A nanobody against an HTH arsR-type domain-containing protein

The target is an HTH arsR-type domain-containing protein from the TACK group, possibly one domain of it: MKRGAWSLVEEALGSLGRLKIMRELLRNPRKARTRYSISRATGLKMEDVKAHLETLTEKGWVIQYPYKPRTYRPNMENRLVKLLKQFIEEVERSEAKGPPA

The starting binder is a nanobody, numbered sequentially along its chain: QVQLQESGGGLVQAGGSLRLSCAASGRTSSIKIMGWFRQAPGKEREFVAAVTRSGITIYNADSVKGRFTISRDNAKNTVSLQMNSLKPEDTAVYYCAAANVYSAGEDKFDYWGQGTQVTVSS

Predicted starting complex, target first:
Amino acid sequence: MKRGAWSLVEEALGSLGRLKIMRELLRNPRKARTRYSISRATGLKMEDVKAHLETLTEKGWVIQYPYKPRTYRPNMENRLVKLLKQFIEEVERSEAKGPPA
Amino acid sequence: QVQLQESGGGLVQAGGSLRLSCAASGRTSSIKIMGWFRQAPGKEREFVAAVTRSGITIYNADSVKGRFTISRDNAKNTVSLQMNSLKPEDTAVYYCAAANVYSAGEDKFDYWGQGTQVTVSS
């Protein structure tokens, strides 16, 4: 019996830190990023980035590459990651148009 | 419970080609990444190549780039390694491996085949 889709979303995105990481990675999905690069871009502490990436990798939202240092890309094979990218783009379009009256 | 079985190893002259295959059985729906490693006598095991469930190559060792191609057939739960322009330094036991997470770190491959010998004579 498989977990429901909402459980997968909650496990991956139920943290502001993991949302920040996914948003950063999805700006350039083809660019593999190190933990250091992600920490600099998100403002998250390195130890938090490490833990979040472990969770995201285990849950299939991120792919960890074996190079030294390890690099990460969003898992664009995952339909939920594709949907998240579209959602983030829509949110960013709304911000560019300004706040509602 | 995943079982992996390699085939296709053998003796080949330098410049030749071989194609290795690895069949997965058991709980194969849990496999996210499959890969190939090799170990020559007296040397540490070397990560050769890895591919995702959908067939995207995510790793090729620099020593084999342009010569080896990993591919995956999910319908038959197999991964293959096409090895072209073989060199004596490619001589090794080649191991198929599988991971249940989207990580190709060497410590994340929990399932391994028995290995198949590839010998490249000069």

All structures and binding effects described here are computed predictions, and none has been measured.

The first mutant makes four changes in the binder's CDR3 loop: serine 103 to glutamine, alanine 104 to tyrosine, and glutamate 106 and aspartate 107 both to tryptophan. Ser103 hydrogen-bonds to target Gln64, Ala104 pairs its backbone with Gln64 and rests on target Pro66, and the two acids graze target Arg70. Predicted binding is much weaker, and no reliable pose emerges. Added bulk and lost negative charge are both plausible causes. The starting design remains the running best.

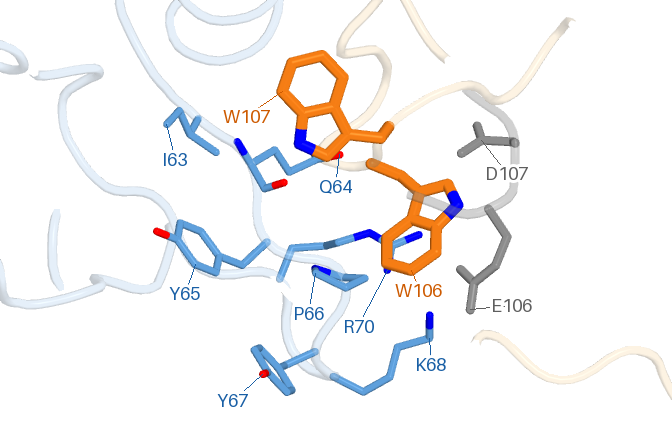
Glutamate 106 and aspartate 107 to tryptophan, overlaid on the earlier pose near target Pro66 and Arg70, with old side chains gray, new ones orange and target residues blue. Throughout, dashed lines are the polar contacts of just the one model drawn; a bond that most other predictions lack is treated as absent in the text.

The second mutant changes only aspartate 107, at the fringe of target Arg70, to glutamate. This is predicted to boost binding, and it becomes the running best. Glu107 forms a salt bridge with Arg70, probably because one extra methylene brings the same negative charge within reach.

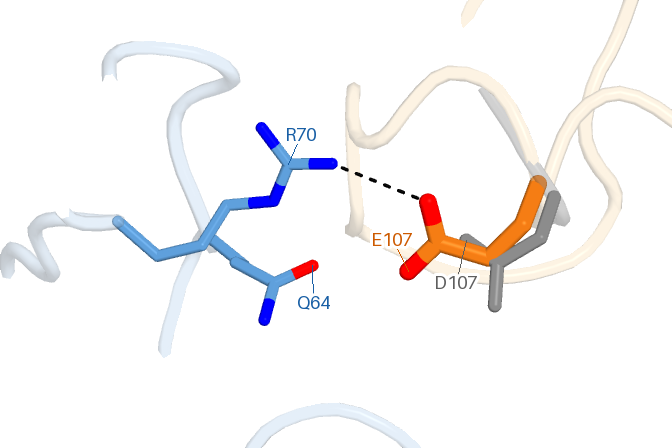
Aspartate 107 to glutamate, with target Gln64 and Arg70.

Next, threonine 52 to lysine and arginine 53 to phenylalanine in CDR2 accompany tyrosine 102 to phenylalanine and serine 103 to leucine in CDR3. Thr52 hydrogen-bonds to target Glu77, which Arg53 only brushes. Tyr102 lies against target Gly60, Ile63 and Asn75 and pairs backbones with Gln64, the partner of Ser103. The set is predicted to diminish binding greatly, leaving the pose uncertain. Three hydroxyl groups disappear together, two from hydrogen-bonding residues, but no single mutation can be blamed.

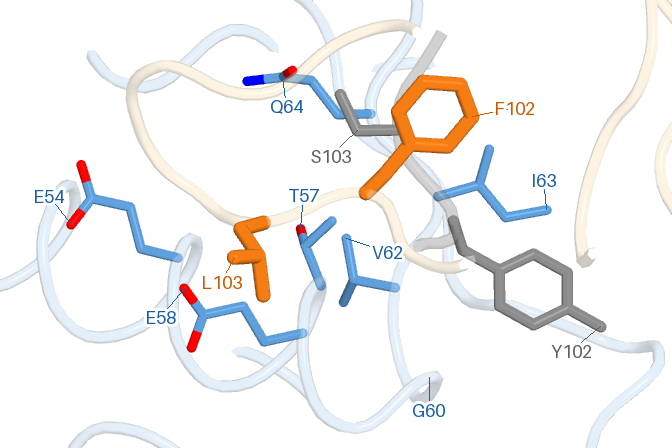
Tyrosine 102 to phenylalanine and serine 103 to leucine, overlaid on the earlier pose near target Gly60, Ile63 and Gln64.

Alanine 104 to methionine lengthens the residue that pairs with target Gln64 and touches Pro66. Predicted binding is essentially unchanged, and the mutation is not kept. Met104 preserves both contacts and reaches target Tyr65, while binder Ile58 loses its packing on Tyr65 and Ser54 its packing on Glu77. The gain and losses may cancel.

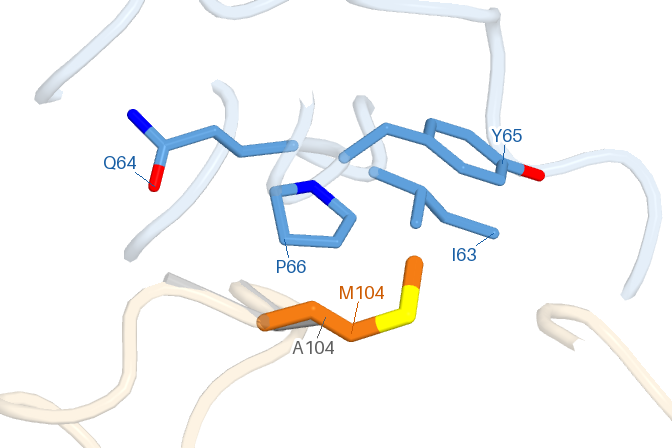
Alanine 104 to methionine, with target Gln64, Tyr65 and Pro66.

Another mutant combines serine 54 to asparagine with glutamate 106 to proline. Ser54 hydrogen-bonds to target Glu77, whereas Glu106 hardly meets Arg70. Predicted binding stays about level, so the running best stands. Asn54 touches Glu77 without the hydrogen bond, Pro106 skims target Pro66 and Arg70, and binder Tyr102 loses contact with Gly60. Unless the effects offset each other, neither that bond nor the charge at 106 is essential.

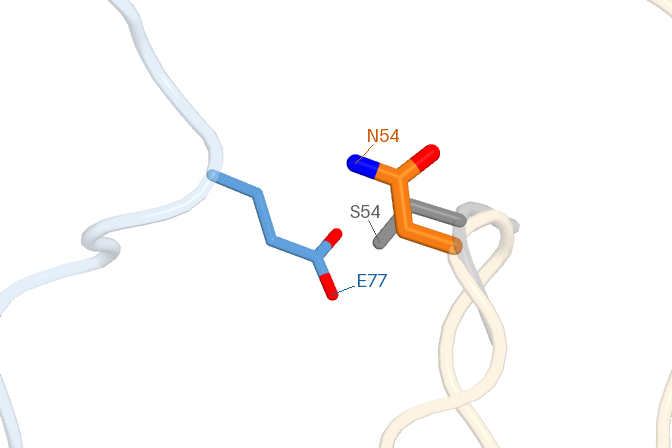
Serine 54 to asparagine, with target Glu77.

Tyrosine 102 to serine and glutamate 107 to tryptophan together replace the ring on target Gly60, Ile63 and Asn75 and the acid paired with Arg70. Predicted binding is far weaker, with no dependable placement of the binder. Removing a broad packing surface and a salt bridge at once probably leaves CDR3 too little to hold.

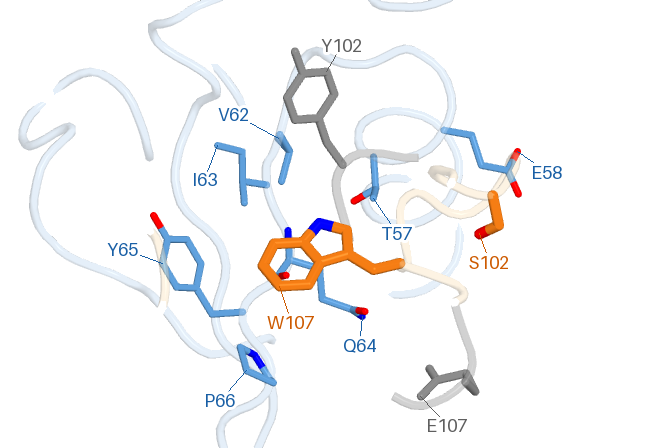
Tyrosine 102 to serine and glutamate 107 to tryptophan, overlaid on the earlier pose near target Ile63, Gln64 and Pro66.

In CDR2, serine 54 to valine is paired with tyrosine 59 to phenylalanine. The serine hydrogen-bonds to target Glu77, and the tyrosine lightly touches target Tyr67. The pair is predicted to diminish binding and is dropped. Val54 merely packs on Glu77, while Phe59 gains a backbone hydrogen bond to Tyr67. A nonpolar group beside a carboxylate may be costly, although the missing hydroxyl at 59 could also matter.

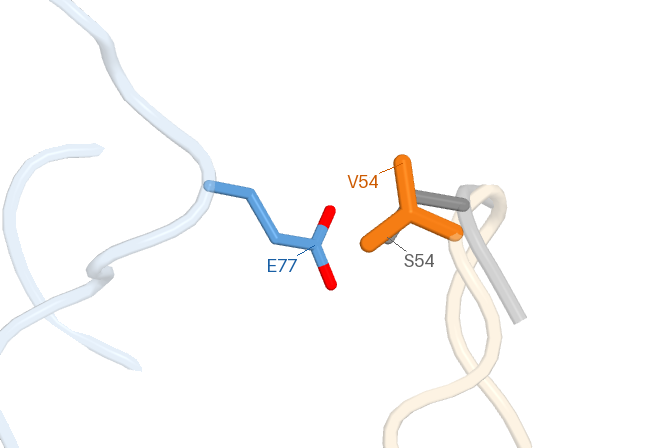
Serine 54 to valine, with target Glu77.

Tyrosine 102 to isoleucine, on its own, alters the residue that covers target Gly60, Ile63 and Asn75 and pairs with Gln64. Predicted binding is much weaker, and the pose cannot be assigned with confidence. Hydrophobicity alone is evidently insufficient: a short, branched side chain probably cannot fill the space of the flat ring.

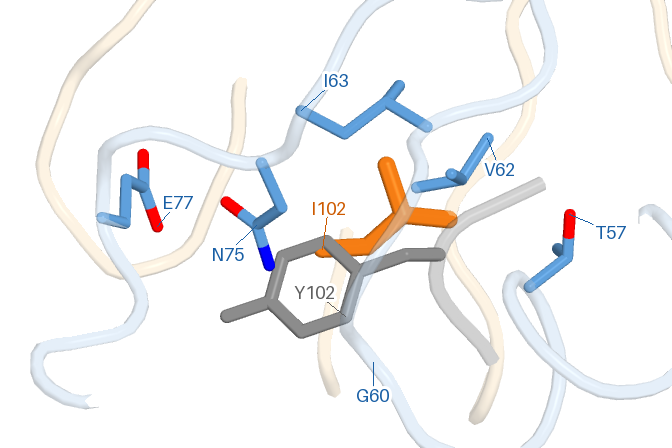
Tyrosine 102 to isoleucine, overlaid on the earlier pose near target Gly60, Ile63 and Asn75.

Glycine 105 to alanine adds a methyl group where CDR3 passes lightly over target Gln64, Pro66 and Arg70. Predicted binding is stronger, and Ala105 joins Glu107 in the running best. Its contacts remain just as faint and do not explain the gain. Alanine allows fewer backbone conformations than glycine, so it may steady the loop.

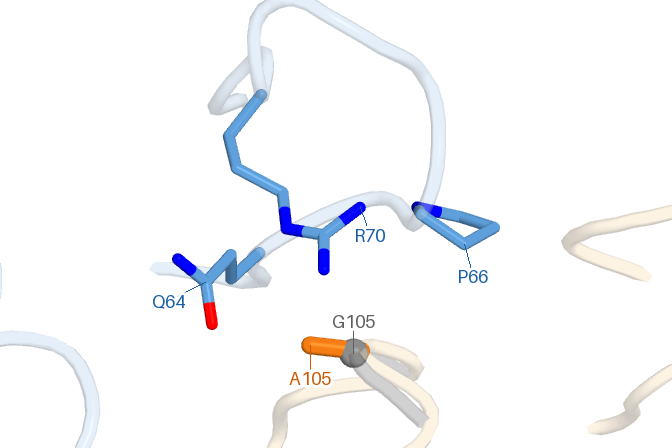
Glycine 105 to alanine, with target Gln64, Pro66 and Arg70.

Serine 103 to glutamate and alanine 104 to proline change two neighbors that hydrogen-bond to target Gln64. Together they are predicted to diminish binding sharply, and no credible pose is found. Proline lacks the amide hydrogen used in backbone pairing, and glutamate brings length and charge in place of a small hydroxyl. Either could disrupt the site.

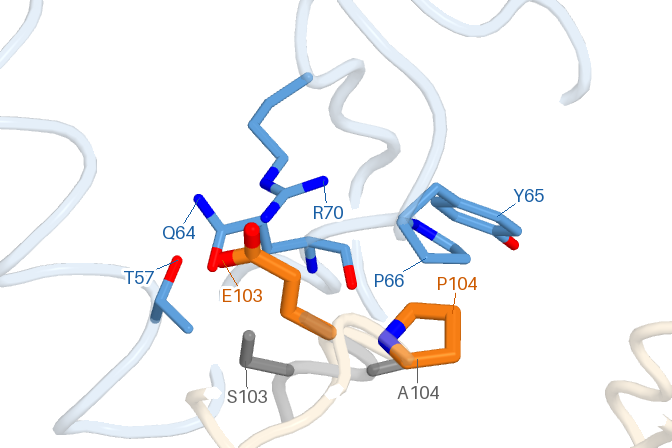
Serine 103 to glutamate and alanine 104 to proline, overlaid on the earlier pose near target Gln64 and Pro66.

Tyrosine 102 to arginine exchanges the ring, now resting on target Ile63 and Asn75, for a flexible cation. Predicted binding is far weaker. Arg102 keeps the backbone pairing with Gln64 but packs only on Gly60, and binder Thr52 and Ser54 lose their hydrogen bonds to Glu77. New contacts with target Ile63, Tyr67 and Arg70 from other residues do not compensate. The tyrosine may help seat both loops.

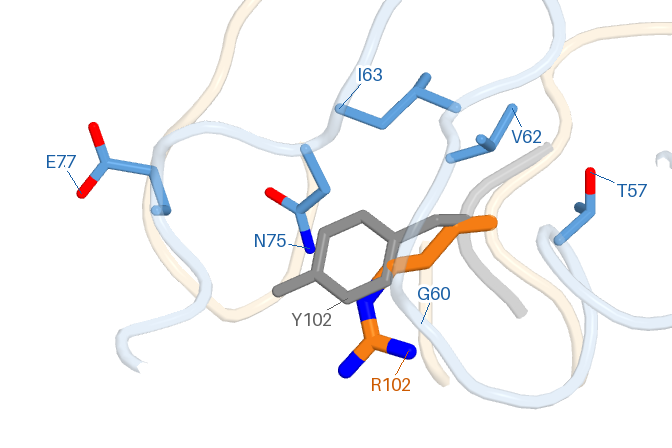
Tyrosine 102 to arginine, with target Gly60, Ile63, Asn75 and Glu77.

Serine 54 to tyrosine comes with valine 101 to threonine. Ser54 bonds to target Glu77, and Val101 in CDR3 grazes the target's helical Thr57 and Glu58. The combination is predicted to boost binding and becomes the running best. Tyr54 spreads over target Asn75, Glu77 and Asn78, hydrogen-bonding to Asn78, while binder Thr52 lets go of Glu77. Thr101, similar in shape to valine, adds a hydrogen bond to the Glu58 backbone. Either new polar contact could underlie the gain.

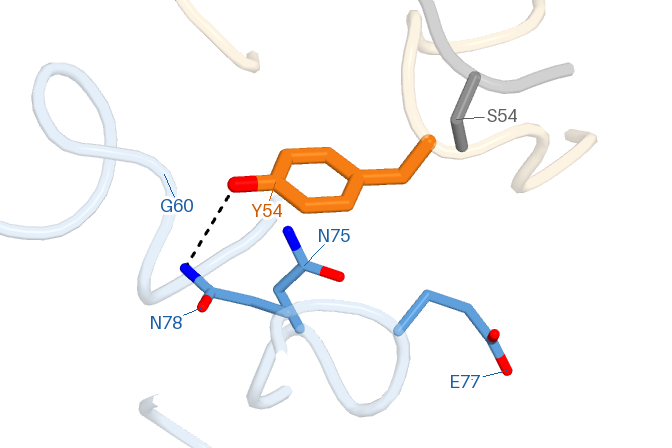
Serine 54 to tyrosine, with the old binder overlaid on the new pose near target Asn75, Glu77 and Asn78.

The following mutant carries tyrosine 54 to serine, isoleucine 58 to serine, threonine 101 to isoleucine and alanine 105 to valine. The outgoing residues contact, respectively, the target's Asn75, Glu77 and Asn78 patch, Tyr65 and Pro66, the Glu58 backbone, and Arg70. Predicted binding is weaker, and the set is discarded. The pose shifts: Ser54 and Thr52 regain Glu77, Ser58 has no lasting contact, and Val105 presses on Gln64, Pro66 and Arg70. Ile101 touches Glu58 without a hydrogen bond. That loss, or crowding by valine, may be responsible.

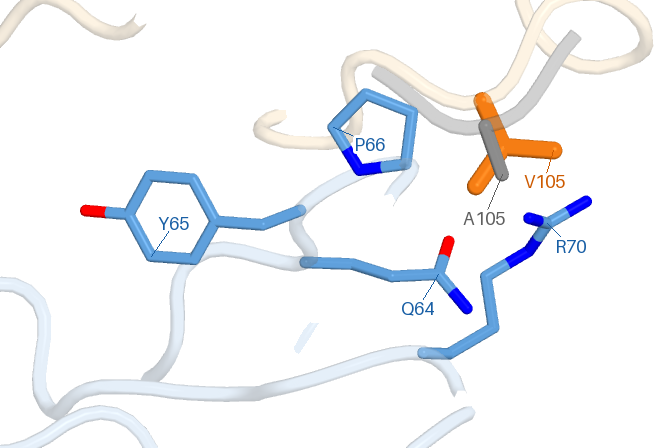
Alanine 105 to valine, with target Gln64, Pro66 and Arg70.

Tyrosine 54 to serine and isoleucine 58 to serine recur, now with isoleucine 56 to leucine and alanine 104 to methionine. Besides the contacts just described for 54 and 58, Ile56 touches target Ile63 and Glu77, and Ala104 meets Gln64 and Pro66. Predicted binding is stronger, giving a new running best. Ser54 and Thr52 bond to Glu77, Leu56 packs on it, and binder Thr57 reaches Ile63. Met104 covers Tyr65 and Pro66, which Ser58 vacates. Methionine made no appreciable difference alongside Ile58, so it may pay off once that competitor is gone, though no mutant isolates this.

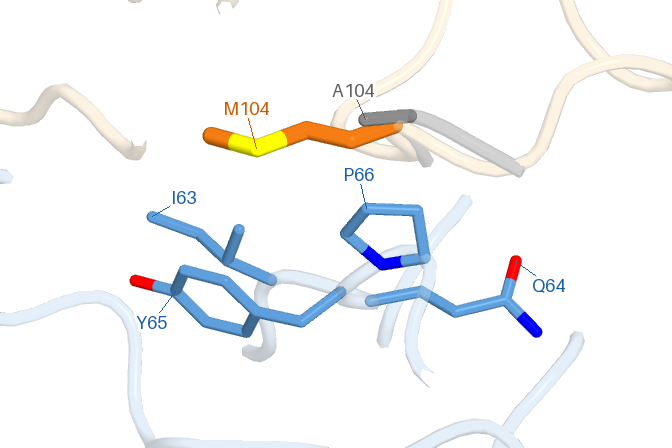
Alanine 104 to methionine, with target Ile63, Gln64, Tyr65 and Pro66.

A further mutant makes tyrosine 59 to phenylalanine, threonine 101 to arginine, serine 103 to asparagine and glutamate 107 to threonine. Tyr59 now packs along target Tyr65, Pro66 and Tyr67 and hydrogen-bonds to Tyr67. Thr101 bonds to the backbone of target Thr57, Ser103 to Gln64, and Glu107 to Arg70. These mutations are predicted to diminish binding substantially. Phe59 keeps the packing but loses the bond, Asn103 still bonds to Gln64, and both Thr107 and Ala105 fall away from Arg70. A new salt bridge from Arg101 to Glu58 apparently cannot repay the losses.

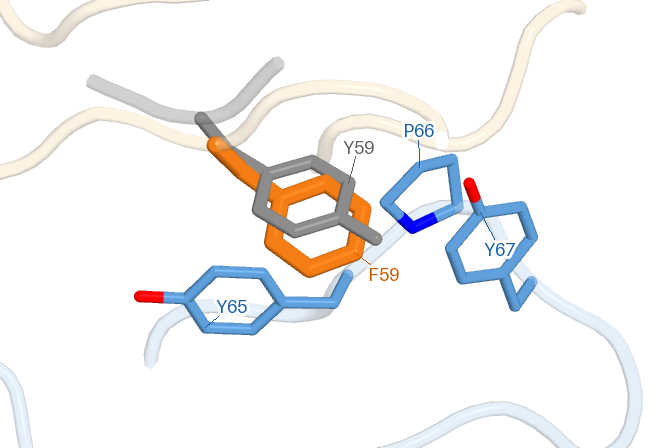
Tyrosine 59 to phenylalanine, with target Tyr65, Pro66 and Tyr67.

Serine 54 to arginine is tried with methionine 104 to serine, alanine 105 to asparagine and lysine 108 to tyrosine. Ser54 bonds to target Glu77, Met104 pairs with Gln64 and covers Tyr65 and Pro66, Ala105 rests on Arg70, and Lys108 brushes Gln64. Predicted binding is much weaker, with no trustworthy pose. Lost nonpolar packing at 104 and 105 is one possible cause among several.

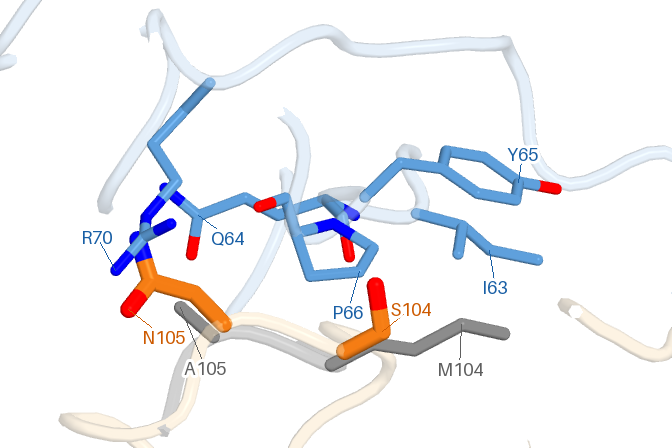
Methionine 104 to serine and alanine 105 to asparagine, overlaid on the earlier pose near target Tyr65, Pro66 and Arg70.

The best design overall has a confidently modelled interface and far stronger predicted binding than the start. It carries Leu56, Ser58, Thr101, Met104, Ala105 and Glu107, with position 54 back at serine: QVQLQESGGGLVQAGGSLRLSCAASGRTSSIKIMGWFRQAPGKEREFVAAVTRSGLTSYNADSVKGRFTISRDNAKNTVSLQMNSLKPEDTAVYYCAAANTYSMAEEKFDYWGQGTQVTVSS

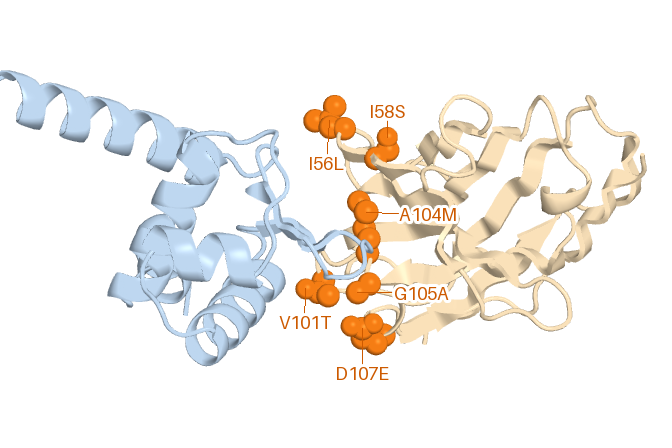
The final complex, with the target pale blue, the binder pale orange and the side chains that differ from the start as orange spheres.

The predictions favor a binder whose CDR3 pairs its backbone with target Gln64 through positions 102 and 104. Position 102 calls for tyrosine against Gly60 and Ile63, and 103 appears suited to a small hydrogen-bonding serine. Nonpolar cover for target Tyr65 and Pro66 comes from methionine at 104, with serine at 58, and from tyrosine at 59, which also bonds to Tyr67. Framework Phe47 adds packing on Pro66. At the edges, the predictions favor glutamate at 107 to reach Arg70, alanine at 105, and threonine at 101 to meet the target's helix backbone. Target Glu77 is served by hydrogen bonds from binder Thr52, Ser54 and Thr57 and by packing from Leu56, with some latitude at 54.

The clearest thing to avoid is replacing Tyr102, since isoleucine and arginine each greatly weaken predicted binding on their own. On less direct evidence from combined mutations, the predictions also disfavor larger residues at 103, proline or tyrosine at 104, and loss of the acid at 107.